# Mutational analysis of a minibinder against a hemerythrin-like protein

The target is a hemerythrin-like domain-containing protein from Micromonosporaceae.

Target sequence: MAATPQYGVDYLDNIQQLERYAASDTREWRFSSGEEVWRSRLRQSVYALRDAFYAHVATTEGPTGLYRELCEAAPRLERRVGKLRRDSARLASAINLLLIRSEHARPEWVRRWSAELVAEMSRHREMGTELLYQAYVQDLGGET

Starting minibinder sequence: MKKEEIRKLARKFIKLVKEKVDDPEERDDAVKFLENIIDDDDDDDDDDNLMFLVYFFWQVFIDD

The predicted pose of the binder on its target:
């Protein structure tokens, strides 16, 4: 049975891990070394997310990547691909800012930024899934 | 309308970052983030970009 194309599964676990840290109650962490442990664990998960997302970007946006192939085969997808590329750049910058600021920023800021980032990356995955659906079910797979 | 208001706010924040953030690396990263907000032409992102700008302003300019 052929695998159904899926978008962004390679960083999905990292999104979910960050979501769990973003949901934790910062009041439980701020009276002890628990805040330092929480911050260290959260930052470790954000580094892993960045690395996974950069690998995803290379796979999709690279010179032999998915988006180049899709746009050559179906030029009408260029608008959707362009949105995904700009969205990837926006999300990468939001990840990088989180890494820089999370070392010293108040835990509540770190939680709020992380929660917003998780929501946006989940939406990005939905946009990418829709691109694949348009490309493989409706546009490229329907020639016969 | 909403997108252009977000872009105007991000441009104002770029000016403030250049005035108030002394560390060049932090300054450049913050400007790059704000430029990516300005370059985003997807209206579906508007509410989330506004929230990013609120949290950005909170952290950079208000957080004591």
């Amino acid at each position: 049975m052929a695998a159904t194309p899926q978008y962004g599964v390679d960083y999905l676990d990292n999104i979910q891990q960050l979501e769990r840290y973003a949901a934790s109650d910062t009041r439980e962490w701020r009276f002890s070394s628990g805040e330092e442990v929480w911050r260290s664990r959260l930052r470790q998960s954000v580094y892993a997310l960045r690395d996974a997302f950069y690998a995803h970007v290379a796979t999709t946006e690279g010179p032999t990547g998915l988006y180049r192939e899709l746009c050559e085969a179906a030029p009408r997808l260029e608008r959707r691909v362009g949105k995904l590329r700009r969205d990837s750049a926006r999300l990468a910058s939001a990840i990088n800012l989180l890494l820089i600021r999370s070392e010293h920023a108040r835990p509540e800021w770190v939680r709020r930024w992380s929660a917003e980032l998780v929501a946006e990356m989940s939406r990005h995955r939905e946009m990418g899934t829709e691109l694949l659906y348009q490309a493989y079910v409706q546009d490229l797979g329907g020639e016969t | 309308m909403k997108k252009e208001e977000i872009r105007k706010l991000a441009r104002k924040f770029i000016k403030l970052v250049k005035e108030k953030v002394d560390d060049p690396e932090e300054r450049d990263d913050a400007v790059k983030f704000l430029e990516n907000i300005i370059d985003d032409d997807d209206d579906d992102d508007d509410d989330d970009n506004l929230m990013f700008l609120v949290y950005f302003f909170w952290q950079v300019f208000i957080d004591d």

All structures and outcomes described here are computational predictions, untested by experiment.

## 1. Val60Ile

Val60Ile, in the binder's third helix, makes the modelled interaction stronger than in the starting design. Valine only grazes target Arg101, and isoleucine has no persistent contact with the target, so the contacts do not explain the gain. Isoleucine's greater preference for helices may contribute. This candidate becomes the parent, the best design so far, on which the next mutation is made.

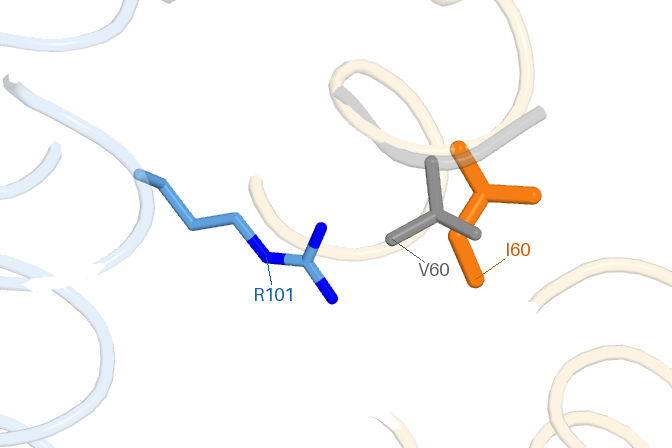
Val60Ile beside target Arg101, with the old side chain in gray, the new one in orange and the target in blue. These views use one predicted model apiece and draw its polar contacts as dashes; a bond that most other predictions lack is treated as absent in the text.

## 2. Met51Tyr

With Met51Tyr, also in the third helix, the modelled interaction gets much weaker. The parent's methionine rests against target Glu116, whereas the candidate cannot be placed reliably on the target, leaving no new contacts to interpret. A rigid aromatic ring may fit poorly where a flexible chain is accommodated. Methionine is retained.

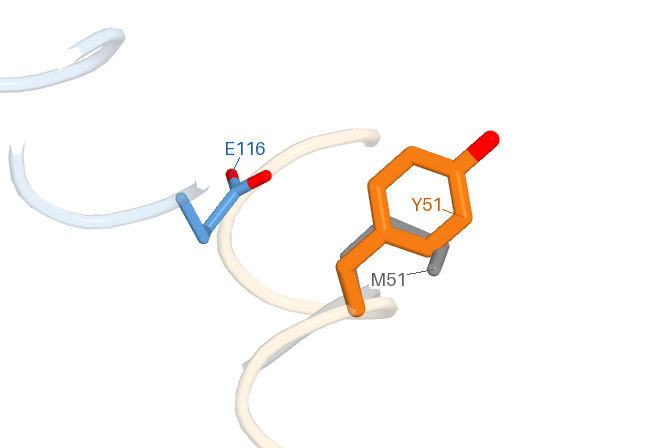
Met51Tyr shown with target Glu116.

## 3. Asp45Glu

Lengthening a third-helix acid through Asp45Glu weakens the modelled interaction. Both side chains form salt bridges with target Arg90 and Arg123, and both lie near the like charges of target Asp87 and Glu120. Only aspartate also packs against Arg90, which suggests that its shorter reach better suits this crowded patch of charges. The parent is unchanged.

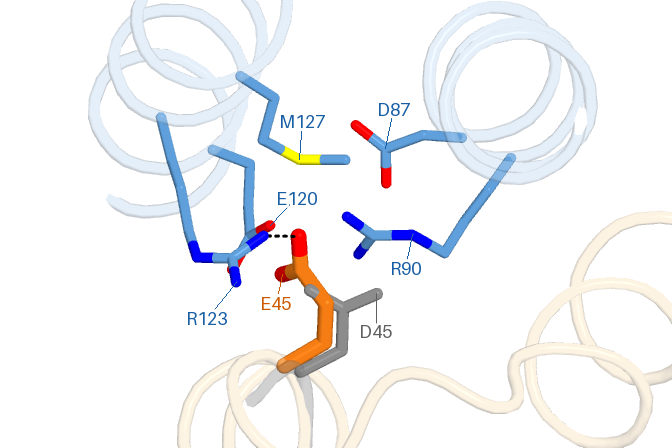
Asp45Glu among target Asp87, Arg90, Glu120 and Arg123.

## 4. Asp29Ala

The modelled interaction grows stronger with Asp29Ala, in the second helix. Aspartate lies against target Ile100, while alanine only brushes target Asn96, Leu97 and Ile100. The likely benefit is the removal of a charge from a largely nonpolar surface, where it would shed water with little compensation. Binder Glu25, Glu26 and Asp42 also gain contacts with target Ile100, Arg101 and Lys83, respectively. Alanine is carried forward.

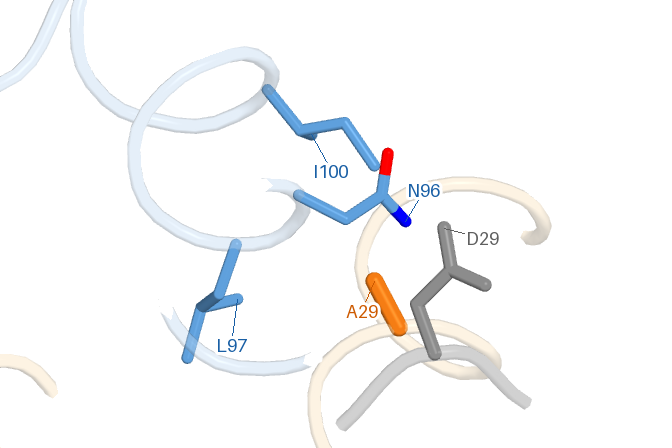
Asp29Ala facing target Asn96, Leu97 and Ile100.

## 5. Phe52Trp

Phe52Trp gives a stronger modelled interaction and joins the parent. From the third helix, either ring contacts target Ala94, Trp113, Glu116, Leu117 and Glu120, a hydrophobic patch bordered by acids. Tryptophan may fit this surface more closely than phenylalanine, although the unchanged set of partners leaves the reason unsettled.

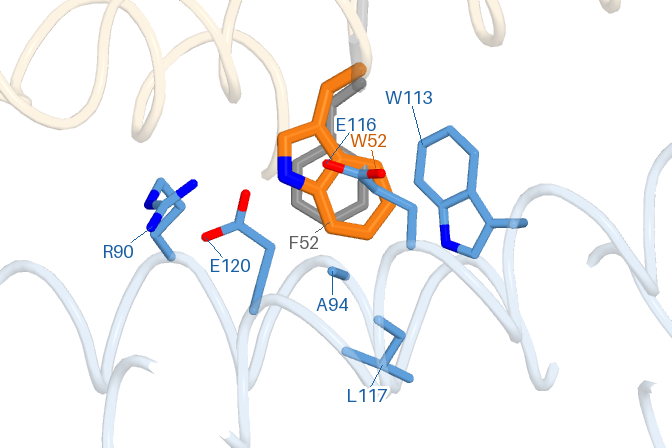
Phe52Trp with target Ala94, Trp113, Glu116, Leu117 and Glu120.

## 6. Ala29Asp

Restoring the starting residue through Ala29Asp makes the modelled interaction far weaker. The carboxylate again presses against target Ile100. Binder Asp45 gains a salt bridge to target Lys83, but target Arg90 loses its packing with binder Ile37 and its hydrogen bond with binder Asn49. A poorly placed charge thus appears able to disturb other parts of the interface. Alanine stays.

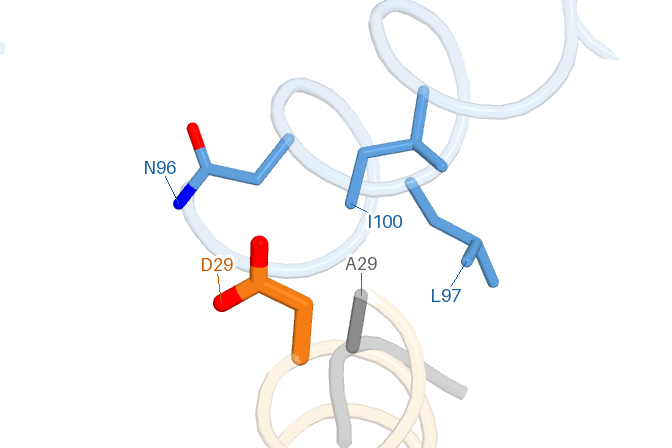
Ala29Asp next to target Asn96, Leu97 and Ile100.

## 7. Glu26Leu

In the second helix, Glu26Leu strengthens the modelled interaction. Glutamate touches target Ile100 and forms a salt bridge with target Arg101; leucine packs against both, and binder Asp40 gains packing with target Arg90. Nonpolar contact with the isoleucine and the arginine's aliphatic stem is plausibly worth more here than a salt bridge that must compete with water. The candidate becomes the parent.

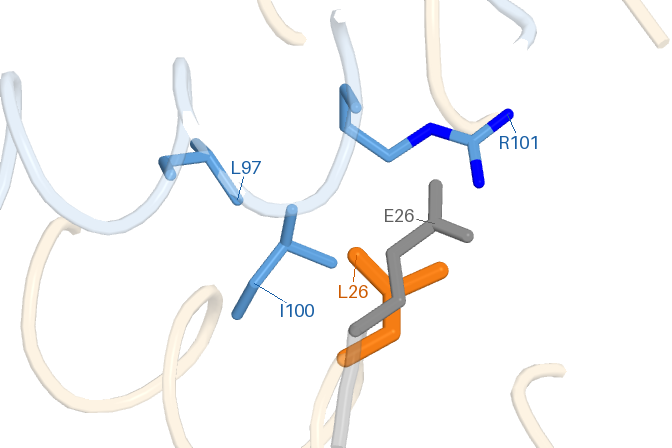
Glu26Leu alongside target Leu97, Ile100 and Arg101.

## 8. Gln59Glu

Gln59Glu, late in the third helix, yields a stronger modelled interaction and is kept. Glutamate preserves glutamine's contacts with target Arg101 and Trp109, reaches target Ala105 and adds a salt bridge to Arg101. It probably helps by supplying, with little change in shape, the countercharge that Arg101 gave up with Glu26Leu. Binder Ile60 also comes to rest on Arg101. The gain survives the loss of contacts between binder Trp58 and target Arg112, and between binder Asp63 and target Arg106, including their salt bridge.

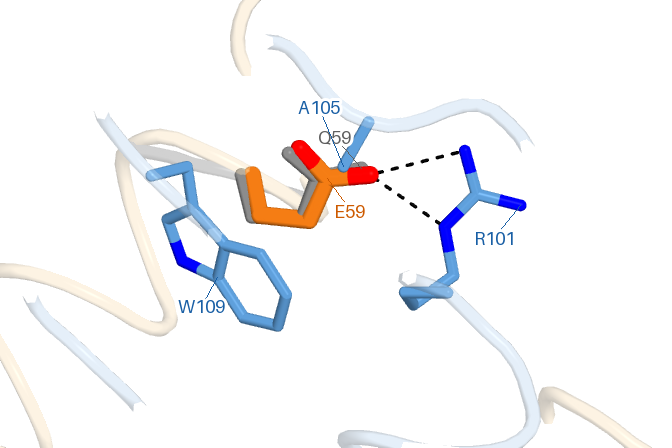
Gln59Glu with target Arg101, Ala105 and Trp109.

## 9. Asn49Pro

The modelled interaction becomes weaker with Asn49Pro. Asparagine hydrogen-bonds to target Arg90, which proline scarcely reaches, and binder Asp45 loses its salt bridge to the same arginine. Binder Asp47 also ends up near the like charge of target Glu120. Lacking a backbone amide hydrogen, proline may distort the third helix as well as remove a polar contact. The mutation is discarded.

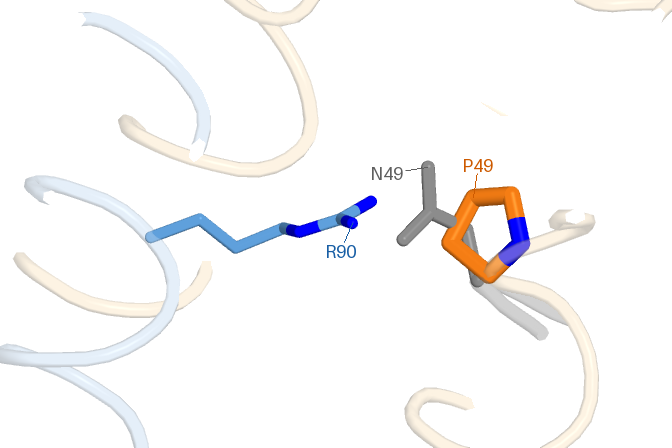
Asn49Pro beside target Arg90.

## 10. Asp40Pro

Asp40Pro, in the loop between the second and third helices, leaves the modelled interaction much weaker. Aspartate lies against target Arg90 and pairs with its charge, whereas proline makes only a glancing contact with target Arg86. The salt bridge from binder Asp45 to Arg90 also disappears, as does the contact of binder Ile60 with target Arg101. Lost charge pairing is a likely cause, perhaps compounded by an altered loop shape. The parent keeps aspartate.

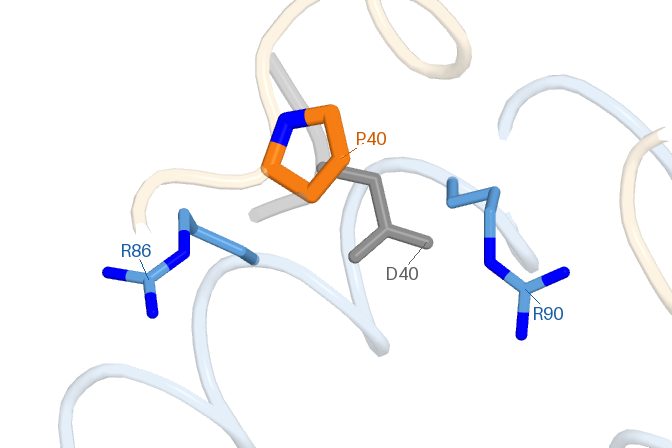
Asp40Pro near target Arg86 and Arg90.

## 11. Ala29Asp

Repeated in a parent that now carries Leu26 and Glu59, Ala29Asp again weakens the modelled interaction greatly. Aspartate against target Ile100 replaces alanine's light contacts, and binder Asp45 once more pairs with target Lys83. This time the contacts with target Arg90 survive, which points to the acid's own surroundings as the main problem. The candidate is set aside.

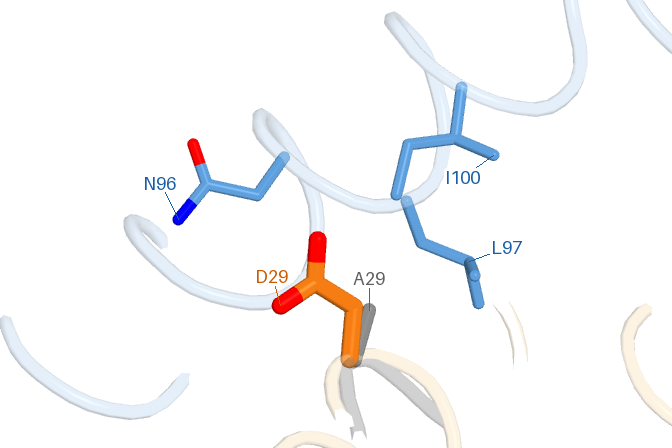
Ala29Asp shown with target Asn96, Leu97 and Ile100.

## 12. Tyr55Trp

A weaker modelled interaction follows from Tyr55Trp in the third helix. Tryptophan keeps tyrosine's backbone hydrogen bond with target Trp109 and its packing against target Arg112 and Trp113, and it now leans on Trp109 too. However, binder Trp58 loses contact with target Glu108 and Trp109. The larger ring seems to take its extra surface at a neighbour's expense, and tyrosine is retained.

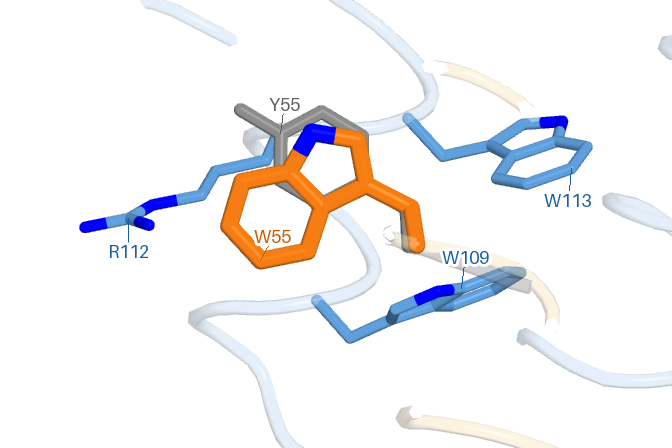
Tyr55Trp among target Trp109, Arg112 and Trp113.

## 13. Asn36Trp

Asn36Trp, in the second helix, makes the modelled interaction much weaker and is not kept. Asparagine hydrogen-bonds to target Ser93 and to the backbone of target Ala89. Tryptophan preserves the packing against target Ala89 and Arg90 but forms neither bond, and binder Ile37 loses touch with Arg90. The site appears to need a compact polar group, for which bulk is no substitute.

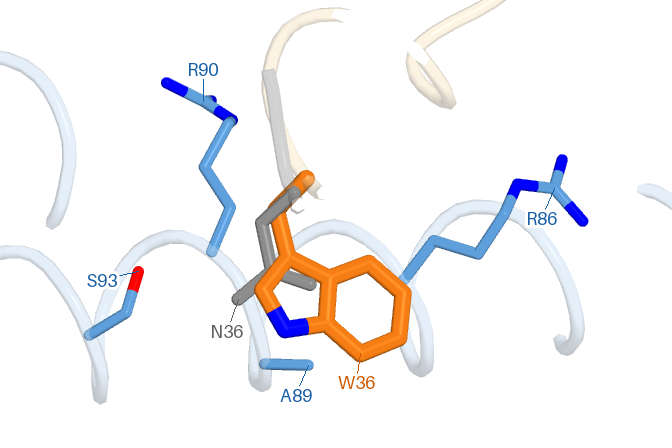
Asn36Trp facing target Arg86, Ala89, Arg90 and Ser93.

## 14. Asp48His

With Asp48His, the modelled interaction stays about as strong as the parent's. This third-helix aspartate touches target Glu120 and sits near the negative charges of both that residue and target Glu116. Histidine removes the apparent repulsion, hydrogen-bonds to Glu120 and contacts target Arg123. These seemingly favourable changes bring no clear benefit, perhaps because water and nearby arginines already soften the repulsion. The parent stands.

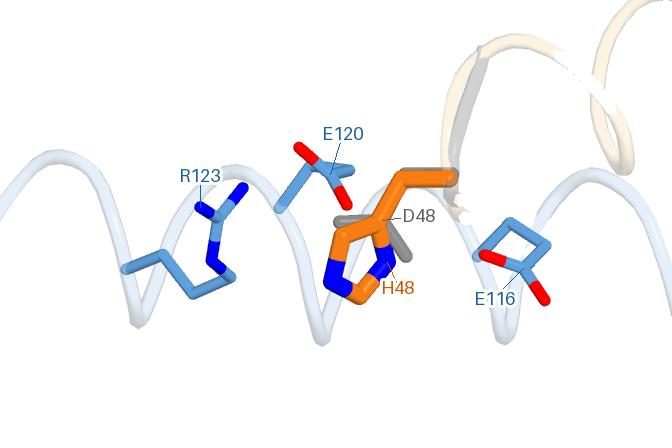
Asp48His with target Glu116, Glu120 and Arg123.

## 15. Phe33Tyr

Adding a hydroxyl through Phe33Tyr sharply weakens the modelled interaction. From the second helix, phenylalanine nestles against target Ser93, Ala94, Leu97 and Trp113. Tyrosine loses the Trp113 contact, while target Arg90 loses its packing with binder Ile37 and its salt bridges with binder Asp40 and Asp45. The hydroxyl probably cannot be buried in this snug, mostly nonpolar site without shifting the binder. Phenylalanine remains.

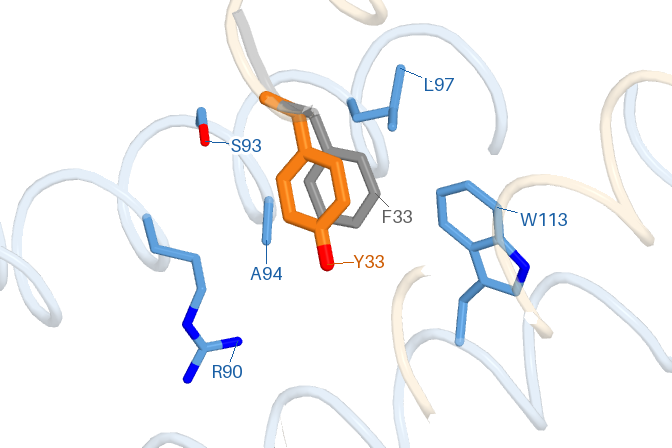
Phe33Tyr among target Arg90, Ser93, Ala94, Leu97 and Trp113.

## 16. Trp52Met

Trp52Met leaves the strength of the modelled interaction essentially unchanged. Like tryptophan, methionine reaches target Ala94, Trp113, Glu116, Leu117 and Glu120. Binder Met51 and Trp58 gain contacts with target Glu116 and Arg112, respectively, while binder Asp45 loses its salt bridge to target Arg90. Size alone therefore seems not to explain tryptophan's earlier advantage over phenylalanine, and a flexible chain may adapt to the patch equally well. The parent keeps tryptophan.

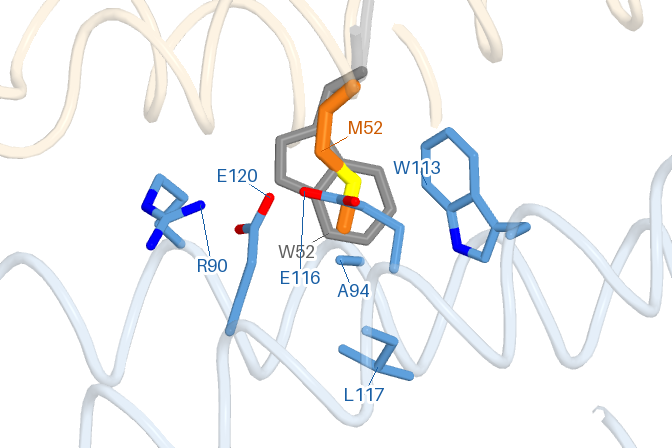
Trp52Met with target Arg90, Ala94, Trp113, Glu116, Leu117 and Glu120.

## 17. Asp48Gln

The modelled interaction holds roughly steady with Asp48Gln, which is not adopted. Glutamine still touches target Glu120 but places no negative charge near it or target Glu116. Elsewhere, binder Glu59 loses packing against target Arg101 and gains a salt bridge to target Arg106, which also forms a backbone hydrogen bond with binder Ile62. Binder Tyr55 reaches target Glu116. Together with the histidine result, this suggests that the charge at binder position 48 matters little.

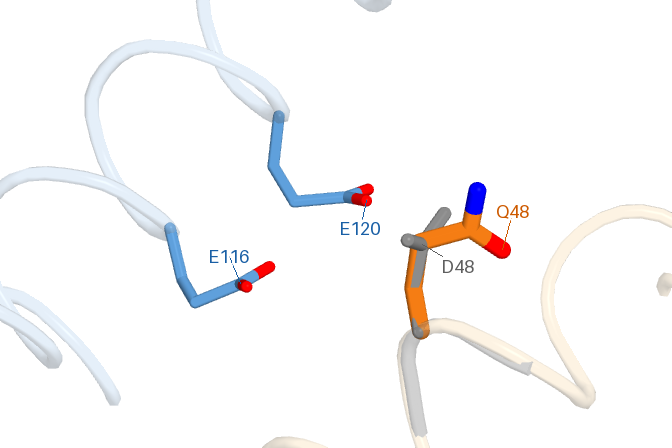
Asp48Gln beside target Glu116 and Glu120.

## The resulting design

The best design overall is candidate 8, which combines Val60Ile, Asp29Ala, Phe52Trp, Glu26Leu and Gln59Glu. Its modelled interaction is far stronger than that of the starting design, and its interface is predicted with confidence.

Final sequence: MKKEEIRKLARKFIKLVKEKVDDPELRDAAVKFLENIIDDDDDDDDDDNLMWLVYFFWEIFIDD

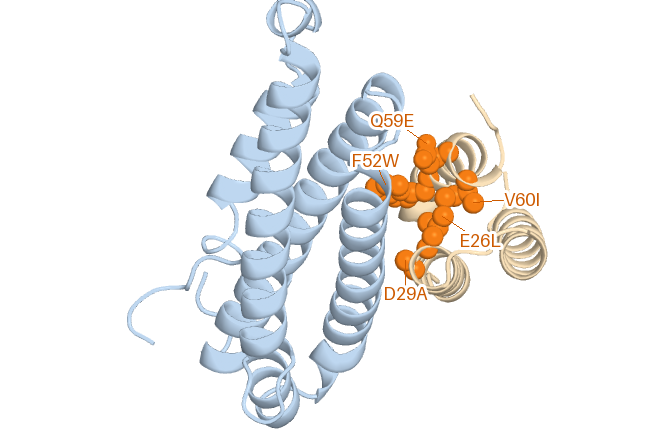
The whole final complex, with the target in pale blue, the binder in pale orange and the side chains that differ from the start as orange spheres.

## What the target wants from a binder

The predictions favour two binder helices presenting a nonpolar centre to target Ala94, Leu97, Trp113 and Leu117. Binder Phe33, Trp52 and Phe56 supply it. Position 33 does much better without a ring hydroxyl, while position 52 accepts tryptophan or methionine. Nearby, binder Tyr55 and Trp58 cover the region around target Trp109, and larger rings are disfavoured in place of binder Tyr55, as is tyrosine in place of binder Met51.

Around target Arg90, the predictions favour short polar side chains: binder Asp40 and Asp45 for salt bridges, Asn49 for a hydrogen bond, and Asn36 for hydrogen bonds to neighbouring target Ala89 and Ser93. The binder substitutions to avoid here are proline at 40 or 49, a longer acid at 45 and tryptophan at 36. Position 48 is tolerant, with aspartate, histidine and glutamine faring alike.

Near target Ile100 and Arg101, predicted binding depends on where the negative charge sits. Binder residues facing Ile100 do better as leucine at 26 and alanine at 29 than as acids, with aspartate at 29 especially costly. The favoured partner for the charge of target Arg101 is a glutamate at binder position 59.